# Variants of a minibinder against an AsnC family regulator

The target is an AsnC family transcriptional regulator from Acetobacteraceae.

Target sequence: MKKNNRFDLDSYDLKILRILQFDSDTTLQVIGEMVGLSPSACSRRIGALRASGAIRKNIAIIDRELTNGNVIAFVLIRAATHTTIDIEKFRKSLNGITEIAESHRLTGNYDFMLKINVSSVDHYDQIYKTIINRVDLDRVSSYFSAEIISDQTKIL

Starting binder sequence: MLKEEAKKVYEELKKKADKWNKQGLVDIGGLSYDPESGEFKIEAFQTPDNTDEEKTKELMYLIFELIYLIEKRLREQ

All structures and effects on binding described here are computational predictions, not measurements.

## F45L+F64Y

In the starting binder, F45 lies against target R139 and S141, while F64 sits among target V71, V118, S120, V121, Y124 and F144. F45L+F64Y is predicted to bind worse. The mutant cannot be placed reliably on the target. A hydroxyl may suit the largely nonpolar site around binder position 64 poorly, though neither replacement is tested alone.

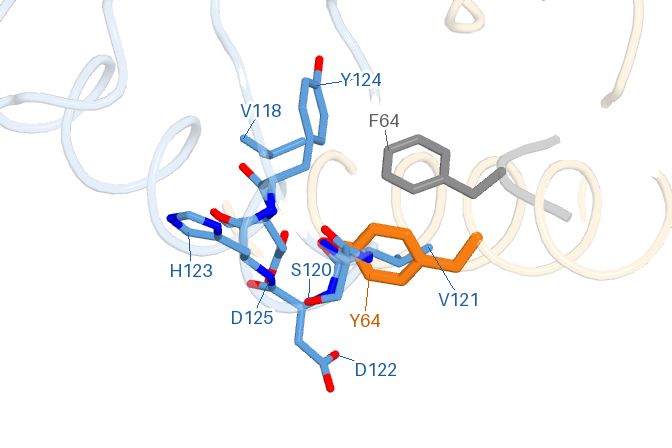
F64Y overlaid on the earlier pose near target V118, V121 and Y124, with the old side chain gray, the new one orange and target residues blue. In every panel, a dashed line is a polar contact in that particular model; the text counts only contacts that most of the models share.

## E43L+M60S

Binder strand residue E43 hydrogen-bonds to target S141 and Y143, and helix residue M60 contacts target V121, Y124 and F144. With E43L+M60S, predicted binding is reduced. The binding mode is uncertain, but serine may be too small and polar to cover methionine's hydrophobic patch.

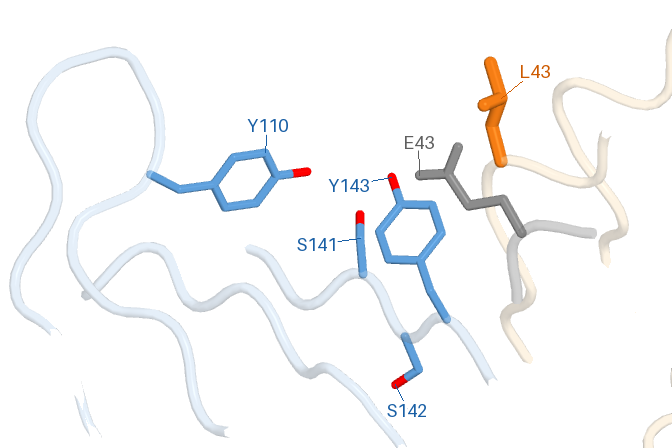
E43L beside target S141, S142 and Y143.

## K57Q+F64V

On the binder helix, K57 touches target V121 and forms a salt bridge with D122, while F64 occupies the nonpolar site. K57Q+F64V scores below the starting design. No dependable complex emerges; both the lost charge and valine's shorter reach could contribute.

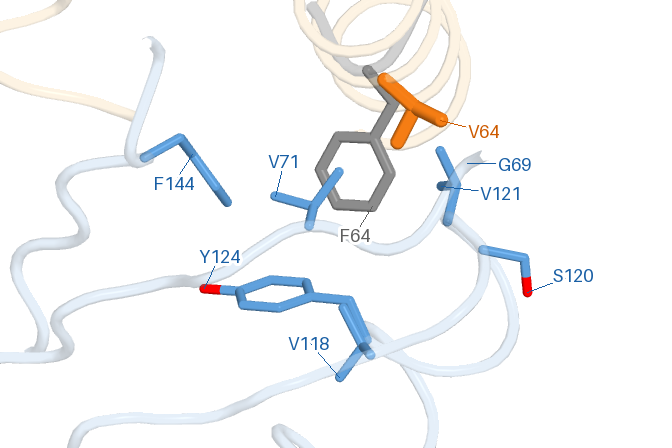
F64V overlaid on the earlier pose among target V71, V118, V121 and F144.

## F45N+E71R

Binder F45 rests on target R139 and S141, and helix residue E71 pairs with target R64. F45N+E71R is predicted to bind far better and becomes the running best. N45 keeps both neighbors and adds a hydrogen bond to target S141. R71 gives up the salt bridge, bonds to the backbone of target N68 and N70, and touches A146. A small amide plausibly suits the polar strand surface, and arginine suits loop carbonyls, but their contributions cannot be separated.

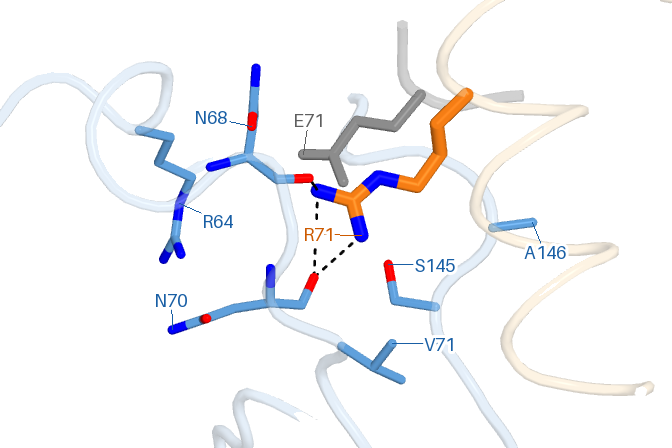
E71R with target R64, N68, N70 and A146.

## N45Q+Y61M

Binder N45 hydrogen-bonds to target S141, and helix residue Y61 touches target V121 and bonds to D122. N45Q+Y61M scores far below the running best. Q45 bonds to target R139 instead, and M61 retains only the contact with target V121. The longer amide may fit the strand less well.

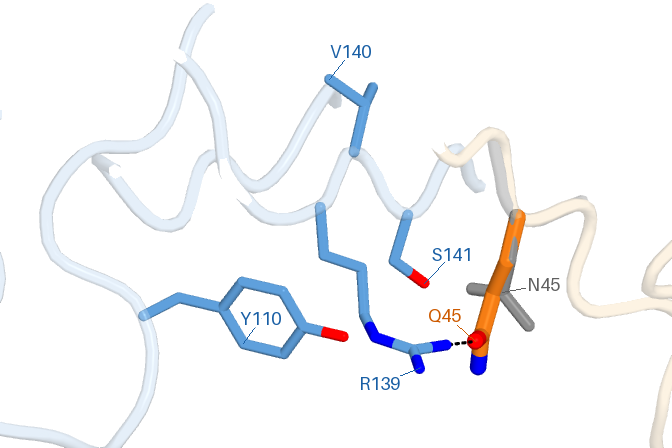
N45Q near target R139, V140 and S141.

## E43K+Y61F

In the running best, E43 contacts target S141 and hydrogen-bonds to Y143, while binder Y61 bonds to target D122. Predicted binding is greatly reduced by E43K+Y61F. Both new residues preserve the packing but lose the hydrogen bonds. Those losses need not be the cause, since lysine also brings positive charge toward the target strand bearing R139.

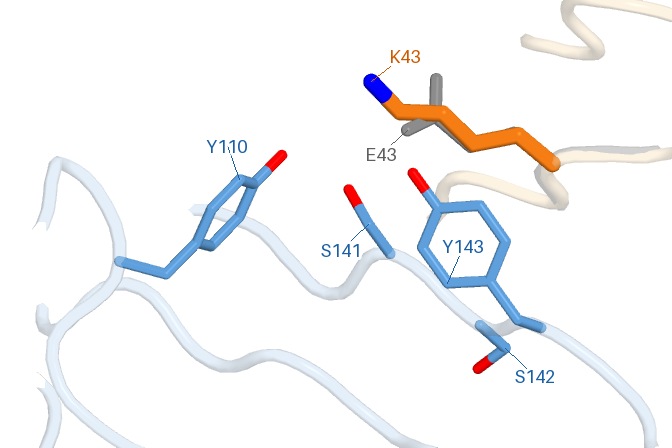
E43K beside target S141 and Y143.

## N45Q+L74N

Binder N45 bonds to target S141, and L74, near the helix end, leans on target E147. N45Q+L74N is predicted to destabilize the complex. Q45 again switches its bond to target R139, and N74 only grazes target E147. Either the altered bond or the reduced packing could be responsible.

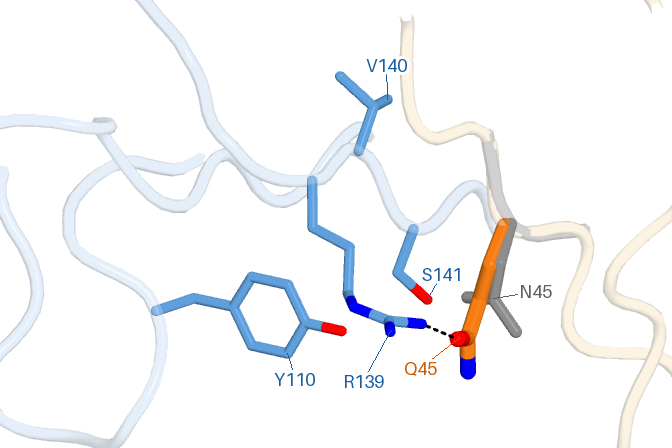
N45Q with target Y110, R139 and S141.

## E43T+Q46Y

On the binder strand, E43 bonds to target Y143, while Q46 bonds to target Y124, touches Y128 and pairs with the V140 backbone. E43T+Q46Y is predicted to bind worse. Y46 keeps the backbone pairing and contacts target Y128, I132 and V140, but the bonds to target Y124 and Y143 disappear. The added nonpolar contact apparently does not offset the other changes.

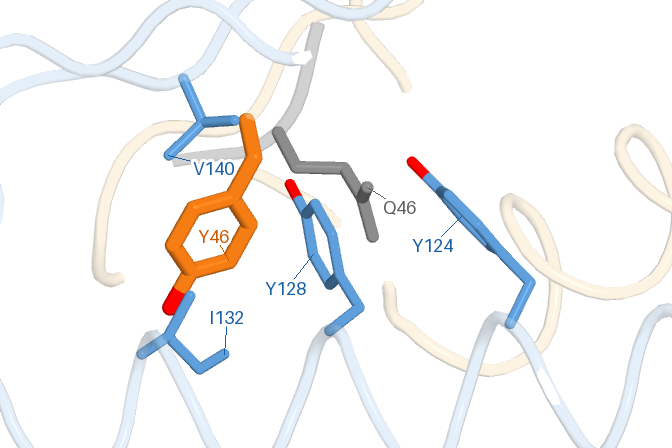
Q46Y among target Y124, Y128, I132 and V140.

## E43A+P48A

Binder E43 contacts target S141 and Y143, and loop residue P48 rests on target L137. E43A+P48A sharply reduces predicted binding. A43 touches only target Y143, A48 makes marginal contact with target D138, and binder I63 leaves target F144. Removing proline may loosen the loop as well as shrink the contact surface.

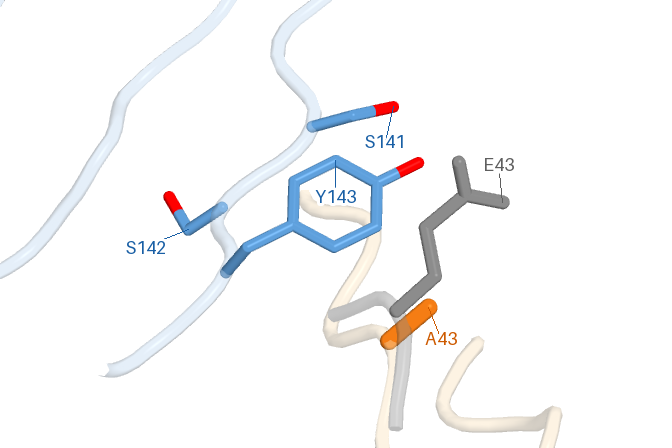
E43A beside target S141, S142 and Y143.

## I42W+F64D

Binder strand residue I42 only brushes target S142, Y143 and F144, whereas binder F64 is surrounded by the nonpolar site. I42W+F64D scores far below the running best. Its placement is unresolved. Burying a carboxylate is probably costly, and tryptophan may also crowd the strand.

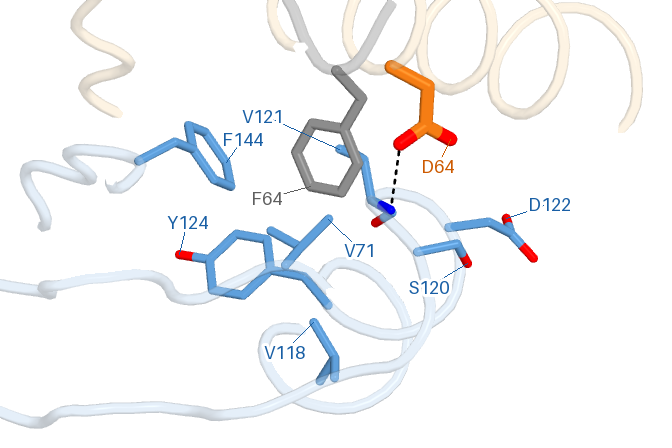
F64D among target V71, V118, V121, D122 and F144.

## E43L+N45Q

Binder E43 and N45 hydrogen-bond to target Y143 and S141, respectively. Predicted binding is reduced with E43L+N45Q. L43 keeps its packing without the bond, and Q45 bonds to both target R139 and S141. The contacts offer no clear explanation, though all three Q45 mutants fare worse, suggesting that its extra length is unhelpful.

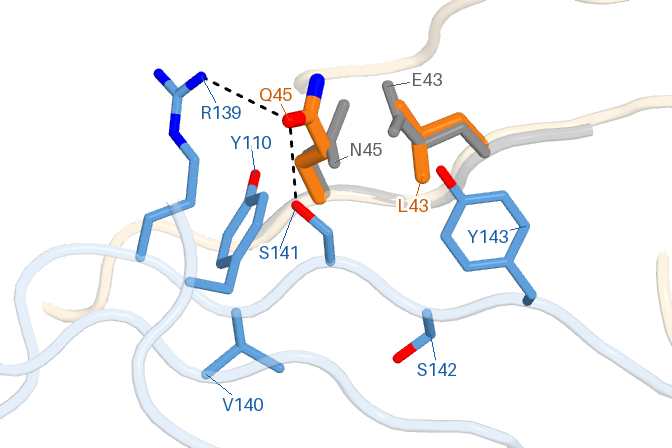
E43L+N45Q along target R139, S141 and Y143.

## E43A+N45F

The same two binder residues, bonded to target Y143 and S141, flank the backbone-paired binder residue A44. E43A+N45F is predicted to destabilize the complex strongly. F45 takes over the backbone pairing with target S142 from binder A44, A43 bonds through its backbone to target Y143, and binder Q46 loses its pairing with target V140. The strand appears to slip out of register. Phenylalanine alone is an unlikely cause, since the starting design pairs normally with it.

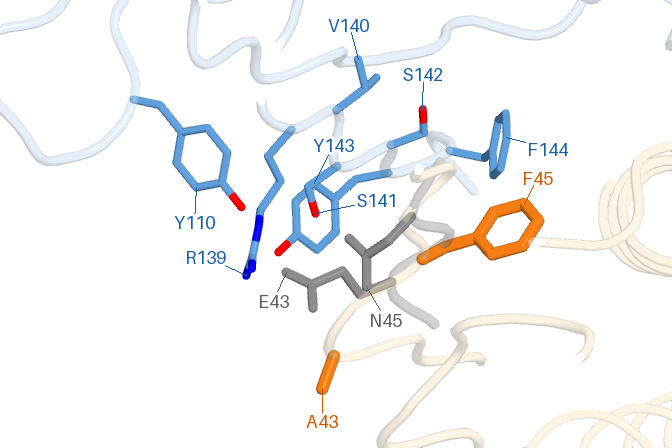
E43A+N45F along target R139 through F144.

## E43S+Y61E

Binder E43 and Y61 hydrogen-bond to target Y143 and D122, respectively. E43S+Y61E leaves predicted binding essentially unchanged and is not carried forward. S43 still touches target Y143 and E61 touches target V121, but both bonds are gone. Neither bond therefore seems essential, although new contacts from binder K57 to target D125 and from binder R71 to the target S145 backbone may compensate.

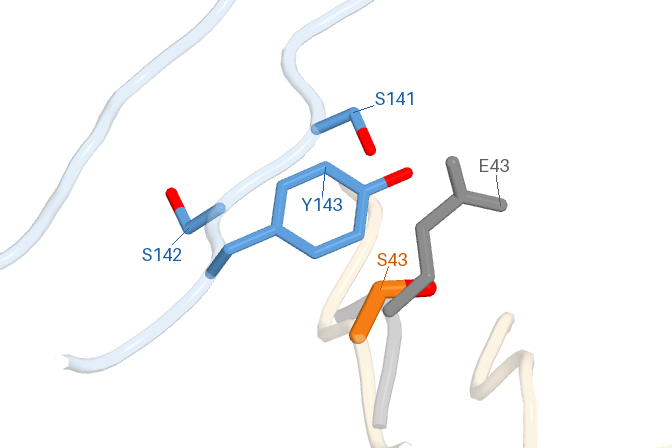
E43S beside target S141, S142 and Y143.

## T47L+E53Y

Binder loop residue T47 lightly touches target Y128, D138 and R139, and helix residue E53 just reaches target K129. T47L+E53Y is predicted to bind far worse. L47 lies against target R139, and Y53 contacts and hydrogen-bonds to target D125 and K129. These gains do not explain the result, though bulky groups may hinder solvation of the charged target residues.

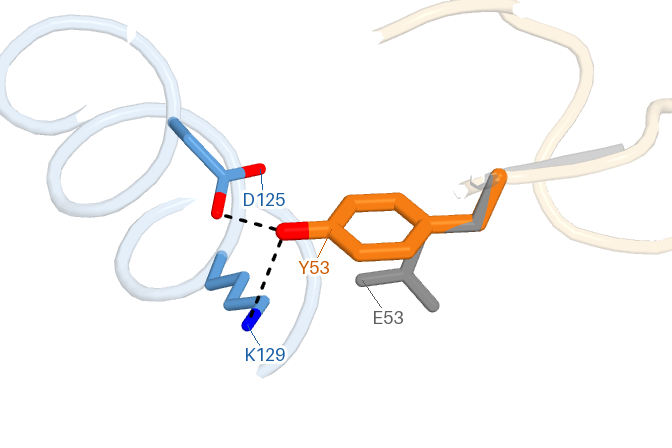
E53Y with target D125 and K129.

## A44V+Y68F

Binder A44 pairs with the backbone of target S142, while helix residue Y68 has no consistent target partner. With A44V+Y68F, predicted binding is improved, and this mutant becomes the running best. V44 keeps the pairing and reaches target F144, F68 settles against target G69 and V71, and binder N45 gains a bond to target R139. Both replacements plausibly extend the hydrophobic interface, and valine also favors strand geometry.

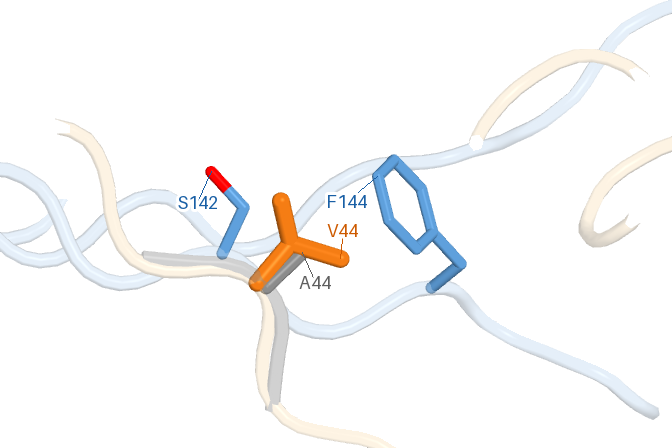
A44V with target S142 and F144.

## M60L+Y61L

Binder M60 covers target V121, Y124 and F144, and binder Y61 touches target V121 and bonds to D122. M60L+Y61L scores about level with the running best and is not kept. The leucines preserve this packing without the hydrogen bond, while binder E53 gains a salt bridge to target K129. Covering the surface may matter more here than the exact side chain.

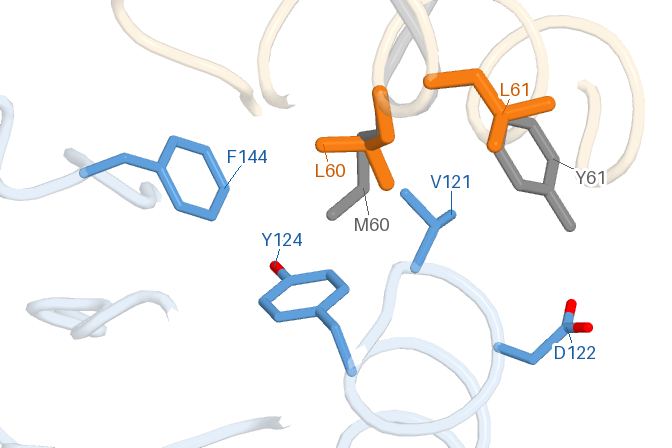
M60L+Y61L against target V121, D122, Y124 and F144.

## N45D+Q46R

Binder N45 now bonds to target R139 and S141, and binder Q46 touches target Y128 and pairs with the V140 backbone. N45D+Q46R reduces predicted binding. D45 and R46 form salt bridges with target R139 and D125, respectively, but binder P48 loses contact with target I132 and L137. The ion pairs may not repay their desolvation and the lost loop packing.

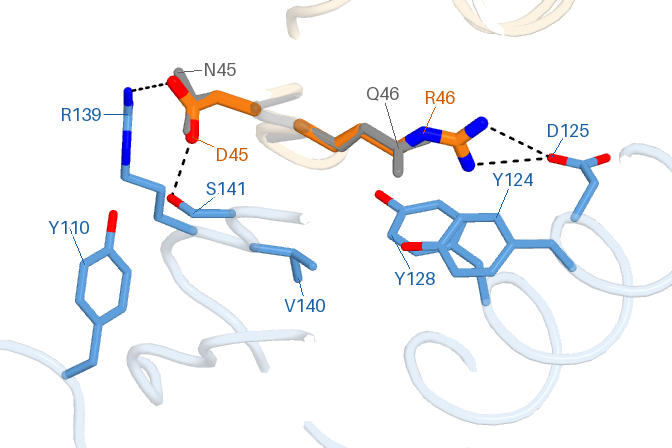
N45D+Q46R near target D125, Y128, R139 and S141.

## F45N+E71R+A44V+Y68F

The best design carries these four replacements. It is predicted to bind far better than the start, with a confidently modelled interface.

Final binder sequence: MLKEEAKKVYEELKKKADKWNKQGLVDIGGLSYDPESGEFKIEVNQTPDNTDEEKTKELMYLIFELIFLIRKRLREQ

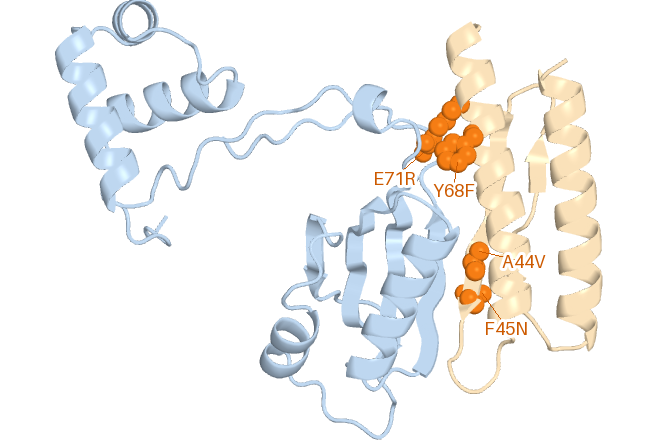
The final complex, with the target pale blue, the binder pale orange and the side chains that differ from the start as orange spheres.

The predictions favor a binder strand whose positions 44 and 46 pair with the backbone of target S142 and V140. The preferred strand has a small hydrophobic valine at 44, a short polar asparagine at 45 facing target R139 and S141, and glutamine at 46, with proline at 48 in the following loop.

On the binder helix, they favor phenylalanine at 64 and 68 and methionine or leucine at 60, covering the target patch around V71, V121 and F144. Basic binder residues flank this patch, with K57 facing target D122 and D125, and R71 reaching the target's loop backbone. Binder positions 43 and 61 can give up their hydrogen bonds in some combinations, although most mutants that alter E43 score lower.

The predictions disfavor mutants with a smaller or more polar residue at binder position 60 or 64, glutamine at 45, or bulky groups at 47 and 53. Extra hydrogen bonds and salt bridges do not by themselves improve predicted binding. Because every mutant pairs two replacements, these single-position preferences remain inferences.